Design review of a nanobody against CheD

The target is the probable chemoreceptor glutamine deamidase CheD from Stenotrophomonas maltophilia.

Target sequence: MNASLRTDDVMRYQDARFKTIAAKLLPTQYLVVDDTTALTTTLGSCVAACLRDPVLKIGGMNHFLLPEGNAGDGAPARYGSYAMELLINDMLKRGAHRKRIEAKVFGGANVLKGFTSNPVGTRNAEFVRQYLQAEHIPIIAEDLCGIHPRKIWFFADTGRVVVQRLPHAHEAEVAATESAVRARLSKAPVTGGVELFE

Starting nanobody, numbered sequentially along the chain: QLQLVESGGGLVQAGGSMRLSCAASGFGSIYSMGWHRQAPGKQRELVAKIEDGKIYYDDSVKGRFTISRDNTKNTVYLQMNSLKVEDTAVYYCAAEPRDPGDDLEYWGQGTQVTVSS

Predicted complex (target, then binder):
């Protein structure tokens, strides 16, 4: 199960816009940092939770979406809770203080066609809001839902988030990638638990 | 959904003029709007901004560039006069909403300005 939500193999590159190393998170990845590294990701229907201890300047970000499930089916919520627990637990292991953690949340755009009455992005956004409220982690900024993908950069040292609408030429690629990830997660075996990732 | 869209960039001869526009959509109250630029291989730098009614310019553009805002259209303009080759860059519109969530900044996709000698 832990091997499916991953914090290793995160791609890093020099980002000339911010003159710092950027770490790009793909769907199912998360990372915690305590330096000037920019955590960046591109979000269609997926969500990112950006968590920070503002005193210690430890921050982390994930990138996830809920697998398919019926109303009342607990498997999507269990997957989402696990994605959040992995991020929070890694912050705590790095020394973050639970009572100081603050959140900023992004994504949840309606980019996947075929979902007319309960859009996938809206369900992902509602989950992350409800999770953070139940865990008493304050959401101090958000940009959720809508119809256009976003690219974000999160900086643990300052708490700053930069939001940019994804260039139109790249929107179809994001939707296709997320559709493929969602289909894969939704086919996980039920017996013995959910196979999150390889 | 909040977004910023720049327009007006292109190729211009040194000494010429150009006007950039940035339209903000989906925003309520906006605390700050302005322009940044990034030349190839360089760090992003502030060019001009309007922040809570106050106007700021980078020293390299004072007297040549004028920022203005049309509050009825939620649009900011950058009039660029006496352009120099060193003004060649991608120009990004940026805005900070007034809502809670300090340290939240929105960027447009940028517009290329190329000044030929």
């Amino acid at each position: 199960m832990n091997a499916s939500l991953r914090t290793d193999d995160v791609m890093r590159y020099q980002d000339a816009r911010f003159k710092t190393i950027a770490a790009k998170l793909l769907p199912t990845q998360y990372l915690v940092v305590d330096d000037t590294t920019a955590l960046t990701t591109t979000l269609g229907s997926c969500v990112a939770a950006c968590l920070r201890d503002p005193v210690l300047k430890i921050g982390g970000m994930n990138h996830f979406l809920l697998p398919e499930g019926n109303a009342g089916d607990g498997a999507p919520a269990r997957y989402g809770s696990y994605a959040m627990e992995l991020l929070i637990n890694d912050m705590l292991k790095r020394g973050a203080h639970r009572k100081r953690i603050e959140a900023k949340v992004f994504g949840g755009a309606n980019v996947l066609k075929g979902f007319t009455s309960n859009p996938v992005g809206t369900r992902n956004a509602e989950f992350v809001r409800q999770y953070l409220q139940a865990e008493h982690i304050p959401i101090i900024a958000e940009d959720l839902c809508g119809i256009h993908p976003r690219k974000i950069w999160f900086f643990a040292d300052t708490g700053r988030v930069v939001v940019q609408r994804l260039p139109h030429a790249h929107e179809a690629e994001v939707a296709a990638t997320e559709s493929a990830v969602r289909a894969r997660l939704s086919k996980a075996p039920v017996t013995g638990g959910v196979e999150l990732f390889e | 959904q909040l977004q910023l869209v720049e327009s007006g960039g292109g190729l211009v001869q040194a000494g010429g003029s150009m006007r950039l526009s940035c339209a903000a959509s989906g925003f309520g109250s906006i605390y700050s709007m302005g322009w940044h630029r990034q030349a190839p291989g360089k760090q992003r730098e502030l060019v001009a901004k309007i922040e809570d009614g106050k106007i700021y310019y980078d020293d390299s553009v004072k007297g040549r560039f004028t920022i203005s805002r049309d509050n009825t259209k939620n649009t900011v303009y950058l009039q660029m006069n006496s352009l120099k080759v060193e003004d060649t860059a991608v120009y990004y519109c940026a805005a900070e909403p007034r809502d809670p969530g300090d340290d939240l900044e929105y960027w447009g996709q940028g517009t290329q300005v190329t000044v030929s000698s």

All structures and mutation effects described here are inferred from computational predictions, and none has been measured.

Applied to the starting nanobody, which is the first template, Glu105Trp is predicted to strongly disfavor binding. Glu105, in the binder's CDR3 loop, forms a salt bridge with target Arg160 and lies against it, while its backbone hydrogen-bonds to the backbone of target Val161 and Val163. With tryptophan, the nanobody has no reliable placement on CheD. Lost charge and added bulk are both plausible causes.

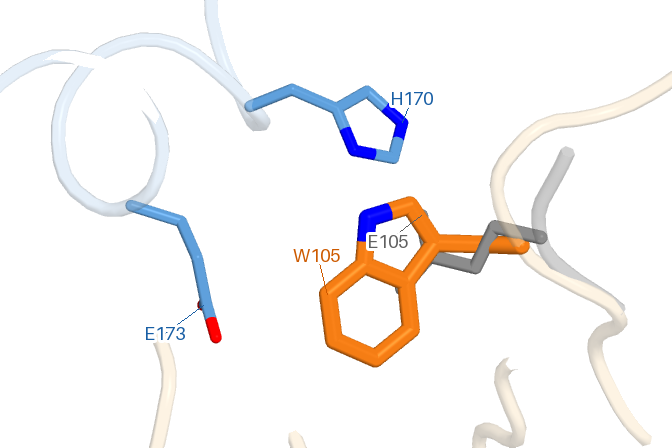
Glu105Trp, with the old binder laid onto the new pose, the old side chain in gray, the new one in orange and target His170 and Glu173 in blue. Each close-up shows one of several predicted models, with close polar atoms joined by dashes; the description keeps to bonds found in a majority of the models.

The Tyr106Trp variant is expected to lose much of the template's affinity. This CDR3 tyrosine hydrogen-bonds to target Asp143 and rests against both Asp143 and Val163. Tryptophan leaves the binding mode uncertain, perhaps because its larger ring, which lacks the hydroxyl, cannot reproduce that fit.

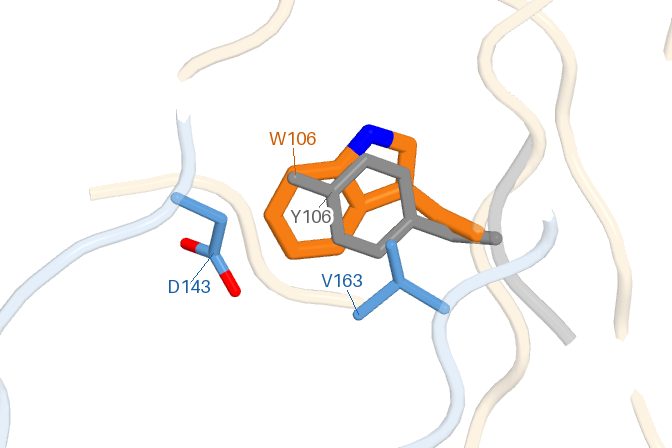
Tyr106Trp beside target Asp143 and Val163.

If you make Glu51Lys in the template, predicted binding goes up slightly. This CDR2 position has no consistent contact with CheD as either glutamate or lysine, so the contacts do not explain the small gain from reversing its charge. Lys51 is carried forward in the template.

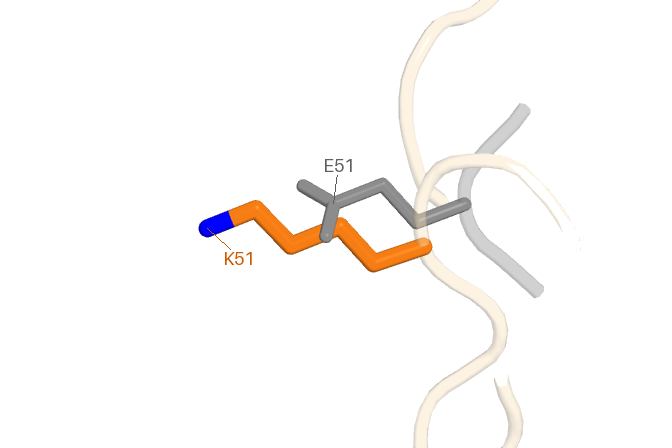
Glu51Lys, with no target residue near enough to draw.

What Asp99Ser does, basically, is leave predicted binding about as it was. Although the position belongs to CDR3, neither side chain engages the target steadily, which may be why removing the charge matters so little. The template keeps Asp99.

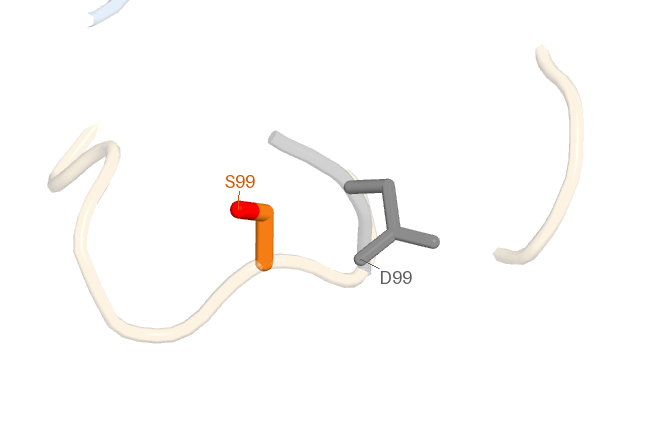
Asp99Ser, with no target residue within drawing range.

Modelled binding after Asp103Asn is stronger. Both residues at this CDR3 position lie against target Arg160 and share a backbone hydrogen bond with Val161, but asparagine adds a hydrogen bond to the backbone of target Thr158. Its amide has nearly the shape of a carboxylate and can donate a hydrogen bond, which charged aspartate cannot. That probably accounts for the gain, even though a negative charge is lost beside an arginine. Asn103 joins Lys51 in the template.

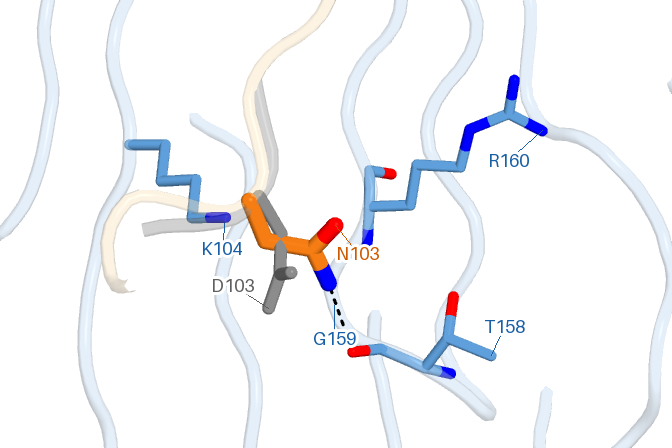
Asp103Asn with target Lys104, Thr158, Gly159 and Arg160.

In comparison to the template, the binder carrying Asn103Trp shows a large loss of predicted affinity. Tryptophan keeps the contacts with target Arg160 and Val161 but gives up the bond to Thr158. Among other shifts, binder Arg44 comes close to the like charge of target Arg160, binder Asp102 leaves target Ala141, and binder Trp107 leaves target Arg17. New contacts from binder Gln38 to target Arg17 and binder Gly101 to target Ile140 apparently do not compensate.

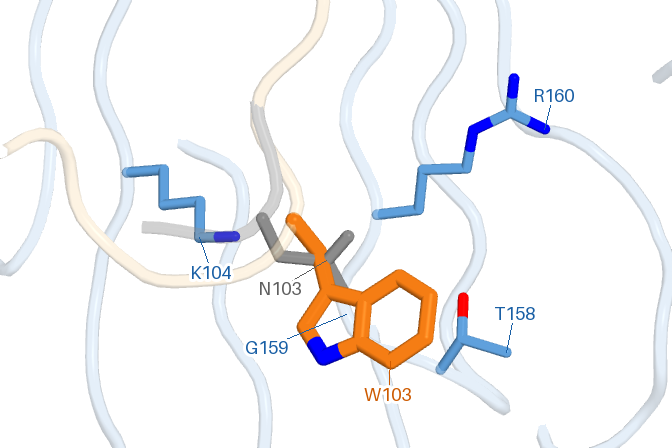
Asn103Trp with target Lys104, Thr158, Gly159 and Arg160.

Applied to the template, Glu105Ile heavily disfavors binding in the prediction. Isoleucine cannot replace the glutamate's salt bridge to target Arg160, and no dependable complex emerges. Beta-branched residues generally suit strand-like pairing such as that with target Val161 and Val163, so the result suggests that this preference alone is not enough.

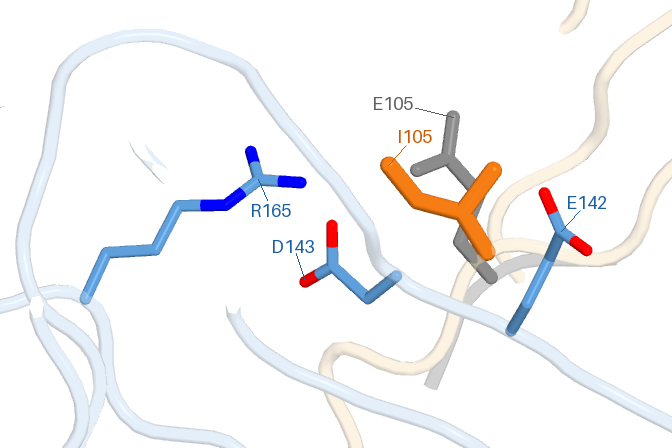
Glu105Ile, with the old binder laid onto the new pose, near target Glu142, Asp143 and Arg165.

The Tyr106Asn variant is predicted to bind far more weakly than the template, and its position on CheD is uncertain. Asparagine can form hydrogen bonds, but it is probably too short to reach target Asp143 as tyrosine does, and it offers little surface to cover target Val163.

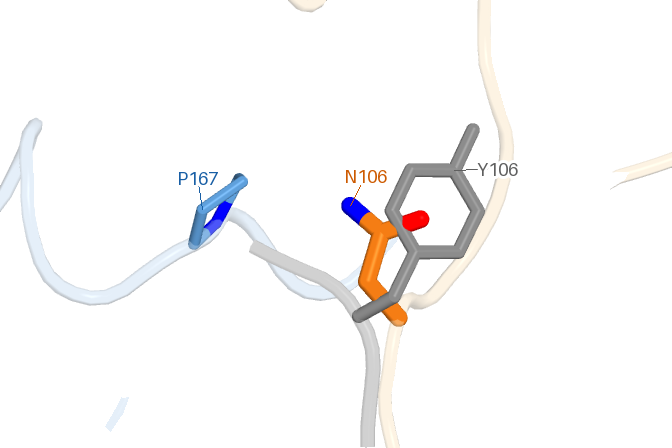
Tyr106Asn, with the old binder laid onto the new pose, near target Pro167.

If you make Tyr106Met instead, computed binding goes down relative to the template. Methionine still touches target Val163 but loses both the hydrogen bond and the packing with Asp143. Binder Leu2 picks up contacts with that aspartate, while binder Gln1 stops packing against target His148 and binder Gln109 loses its bond to the backbone of target Leu166. A flexible hydrophobic chain seems to do only part of the tyrosine's job, and Tyr106 stays.

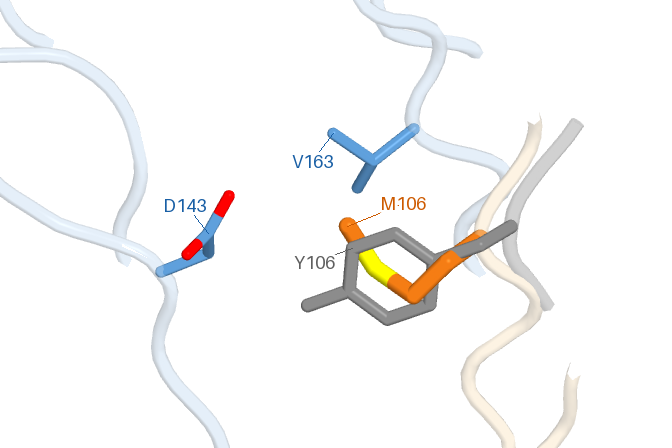
Tyr106Met beside target Asp143 and Val163.

What Asn103Phe does is sharply reduce predicted binding. A phenyl ring has no donor for the bond that asparagine makes to target Thr158, and it may crowd the site beside Arg160. The resulting complex is too uncertain for its contacts to be read.

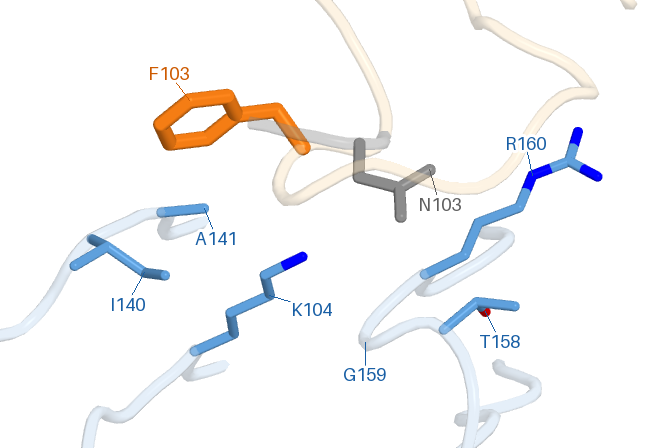
Asn103Phe with target Lys104, Ile140, Ala141, Thr158, Gly159 and Arg160.

Binding after Glu105Leu is expected to be much weaker, and the nanobody finds no convincing placement. Leucine is fairly close to glutamate in size, which points to the missing salt bridge with target Arg160, more than to bulk, as the likely problem.

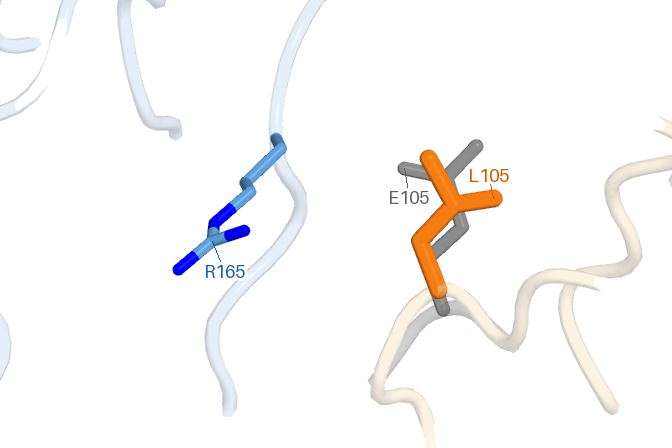
Glu105Leu, with the old binder laid onto the new pose, near target Arg165.

Compared with the template, the binder carrying Asn103Gln shows a loss of modelled affinity. Glutamine keeps the backbone pairing with target Val161, and its own backbone gains a bond to target Lys104. Its side chain, however, bonds to the backbone of Arg160 in place of Thr158 and no longer packs against the arginine. Next door, binder Asp102 trades its contacts with target Lys104 and Ala141 for a bond to Arg160. The extra methylene appears to put the same amide in a less useful place, and Asn103 is retained.

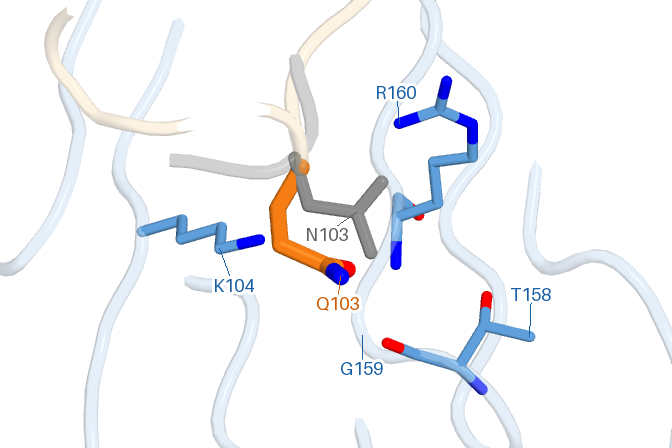
Asn103Gln with target Lys104, Thr158, Gly159 and Arg160.

Applied to the template that now holds Lys51 and Asn103, Tyr106Trp is again predicted to strongly disfavor binding. The tyrosine's contacts with target Asp143 and Val163 give way to an unreliable pose, as they did in the starting nanobody. The intervening mutations do not appear to make tryptophan any more acceptable.

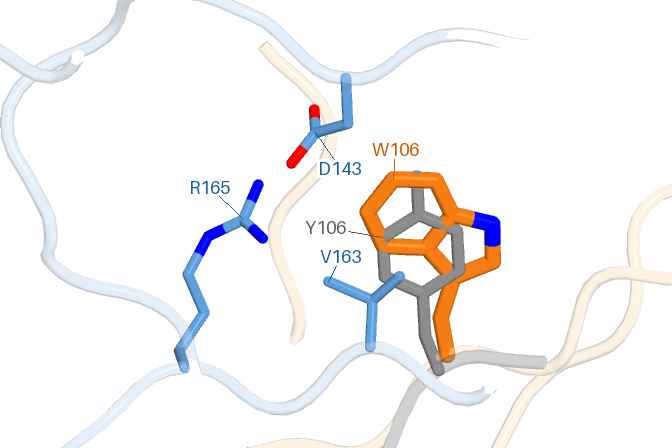
Tyr106Trp with target Asp143, Val163 and Arg165.

The Glu105Tyr variant is expected to lose a great deal of affinity, and it yields no trustworthy complex. Tyrosine can stack on an arginine and offers a polar hydroxyl, but neither property seems to substitute for the glutamate's charge pairing with target Arg160.

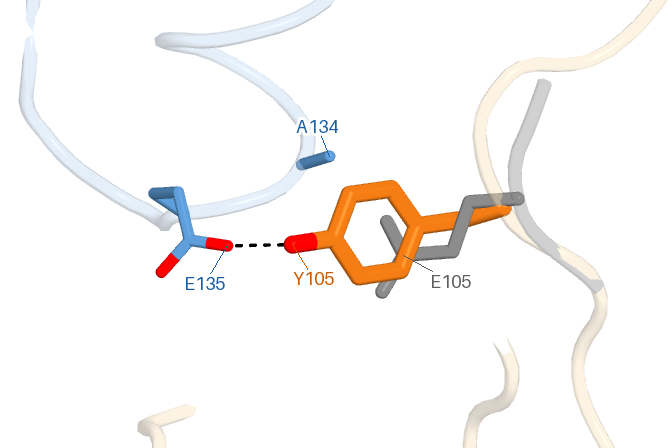
Glu105Tyr, with the old binder laid onto the new pose, near target Ala134 and Glu135.

If you make Asp102Ala in the template, predicted binding goes up. This CDR3 residue bonds to target Lys104 through its backbone, and alanine preserves that bond while dropping the contact with target Ala141. In this variant, binder Asn103 also gains a hydrogen bond to target Arg160. Removing a carboxylate that had no salt bridge may lower the cost of shedding water at the interface, although the contacts do not settle the cause. Ala102 is carried forward.

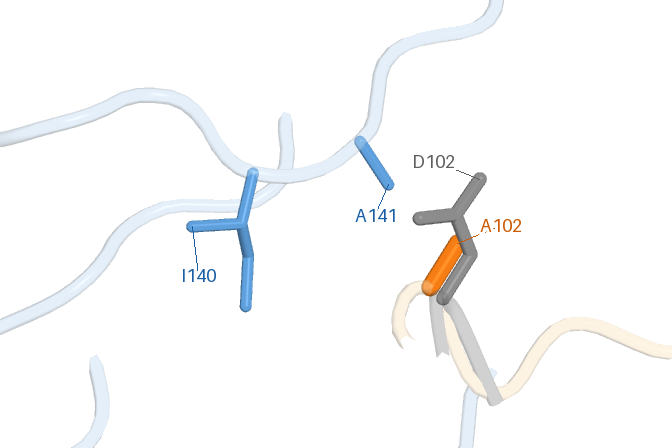
Asp102Ala beside target Ile140 and Ala141.

Computed binding after Asn103Gly is weaker than that of the updated template. Glycine keeps the backbone pairing with target Val161, but the bond to Thr158 and the contacts with Arg160 disappear with the side chain. Binder Glu96 also loses its salt bridge to target Arg160, binder Ala102 its bond to target Lys104, and binder Gln1 its packing against target His148. Asparagine may therefore help hold the surrounding loop in place.

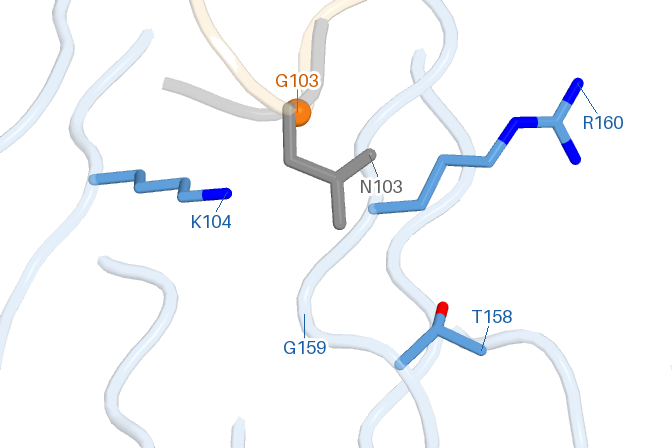
Asn103Gly with target Lys104, Thr158, Gly159 and Arg160.

The best design combines Glu51Lys, Asp102Ala and Asp103Asn. It is predicted to bind far better than the starting nanobody, and its interface is modelled with confidence.

Final sequence: QLQLVESGGGLVQAGGSMRLSCAASGFGSIYSMGWHRQAPGKQRELVAKIKDGKIYYDDSVKGRFTISRDNTKNTVYLQMNSLKVEDTAVYYCAAEPRDPGANLEYWGQGTQVTVSS

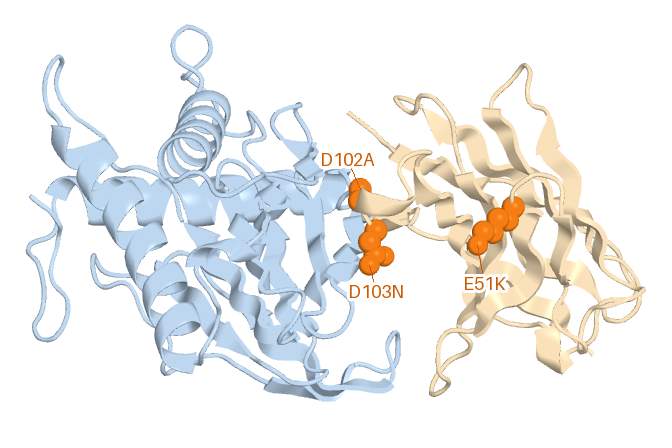
The whole final complex, with CheD in pale blue, the nanobody in pale orange and the side chains of binder Lys51, Ala102 and Asn103 as orange spheres.

The predictions favor a binder that pairs its backbone with the CheD strand at Val161 and Val163, here through binder residues 103, 105 and 107. Along that stretch they prefer a short, neutral amide at 103 to reach the backbone of target Thr158, a glutamate at 105 to meet target Arg160, and a tyrosine at 106 to engage target Asp143 while covering Val163. At binder position 102, where the backbone makes the hydrogen bond, alanine is preferred to aspartate. Lysine at binder position 51 brings a slight, unexplained advantage.

The modelled interface also includes binder Leu104 against target Phe106, Ala141 and Val161, and binder Trp107 against target Arg17, Phe18, Val162 and Gln164. Binder Glu96 and the framework glutamines at 1, 3, 43 and 109 add polar contacts. None of these positions is varied here, so their preferences remain untested.

The changes to avoid, on these predictions, are aromatic or aliphatic replacements for binder Glu105, tryptophan or asparagine at 106, and aromatic rings at 103. Methionine at 106 and glutamine or glycine at 103 cost less, but they too weaken predicted binding.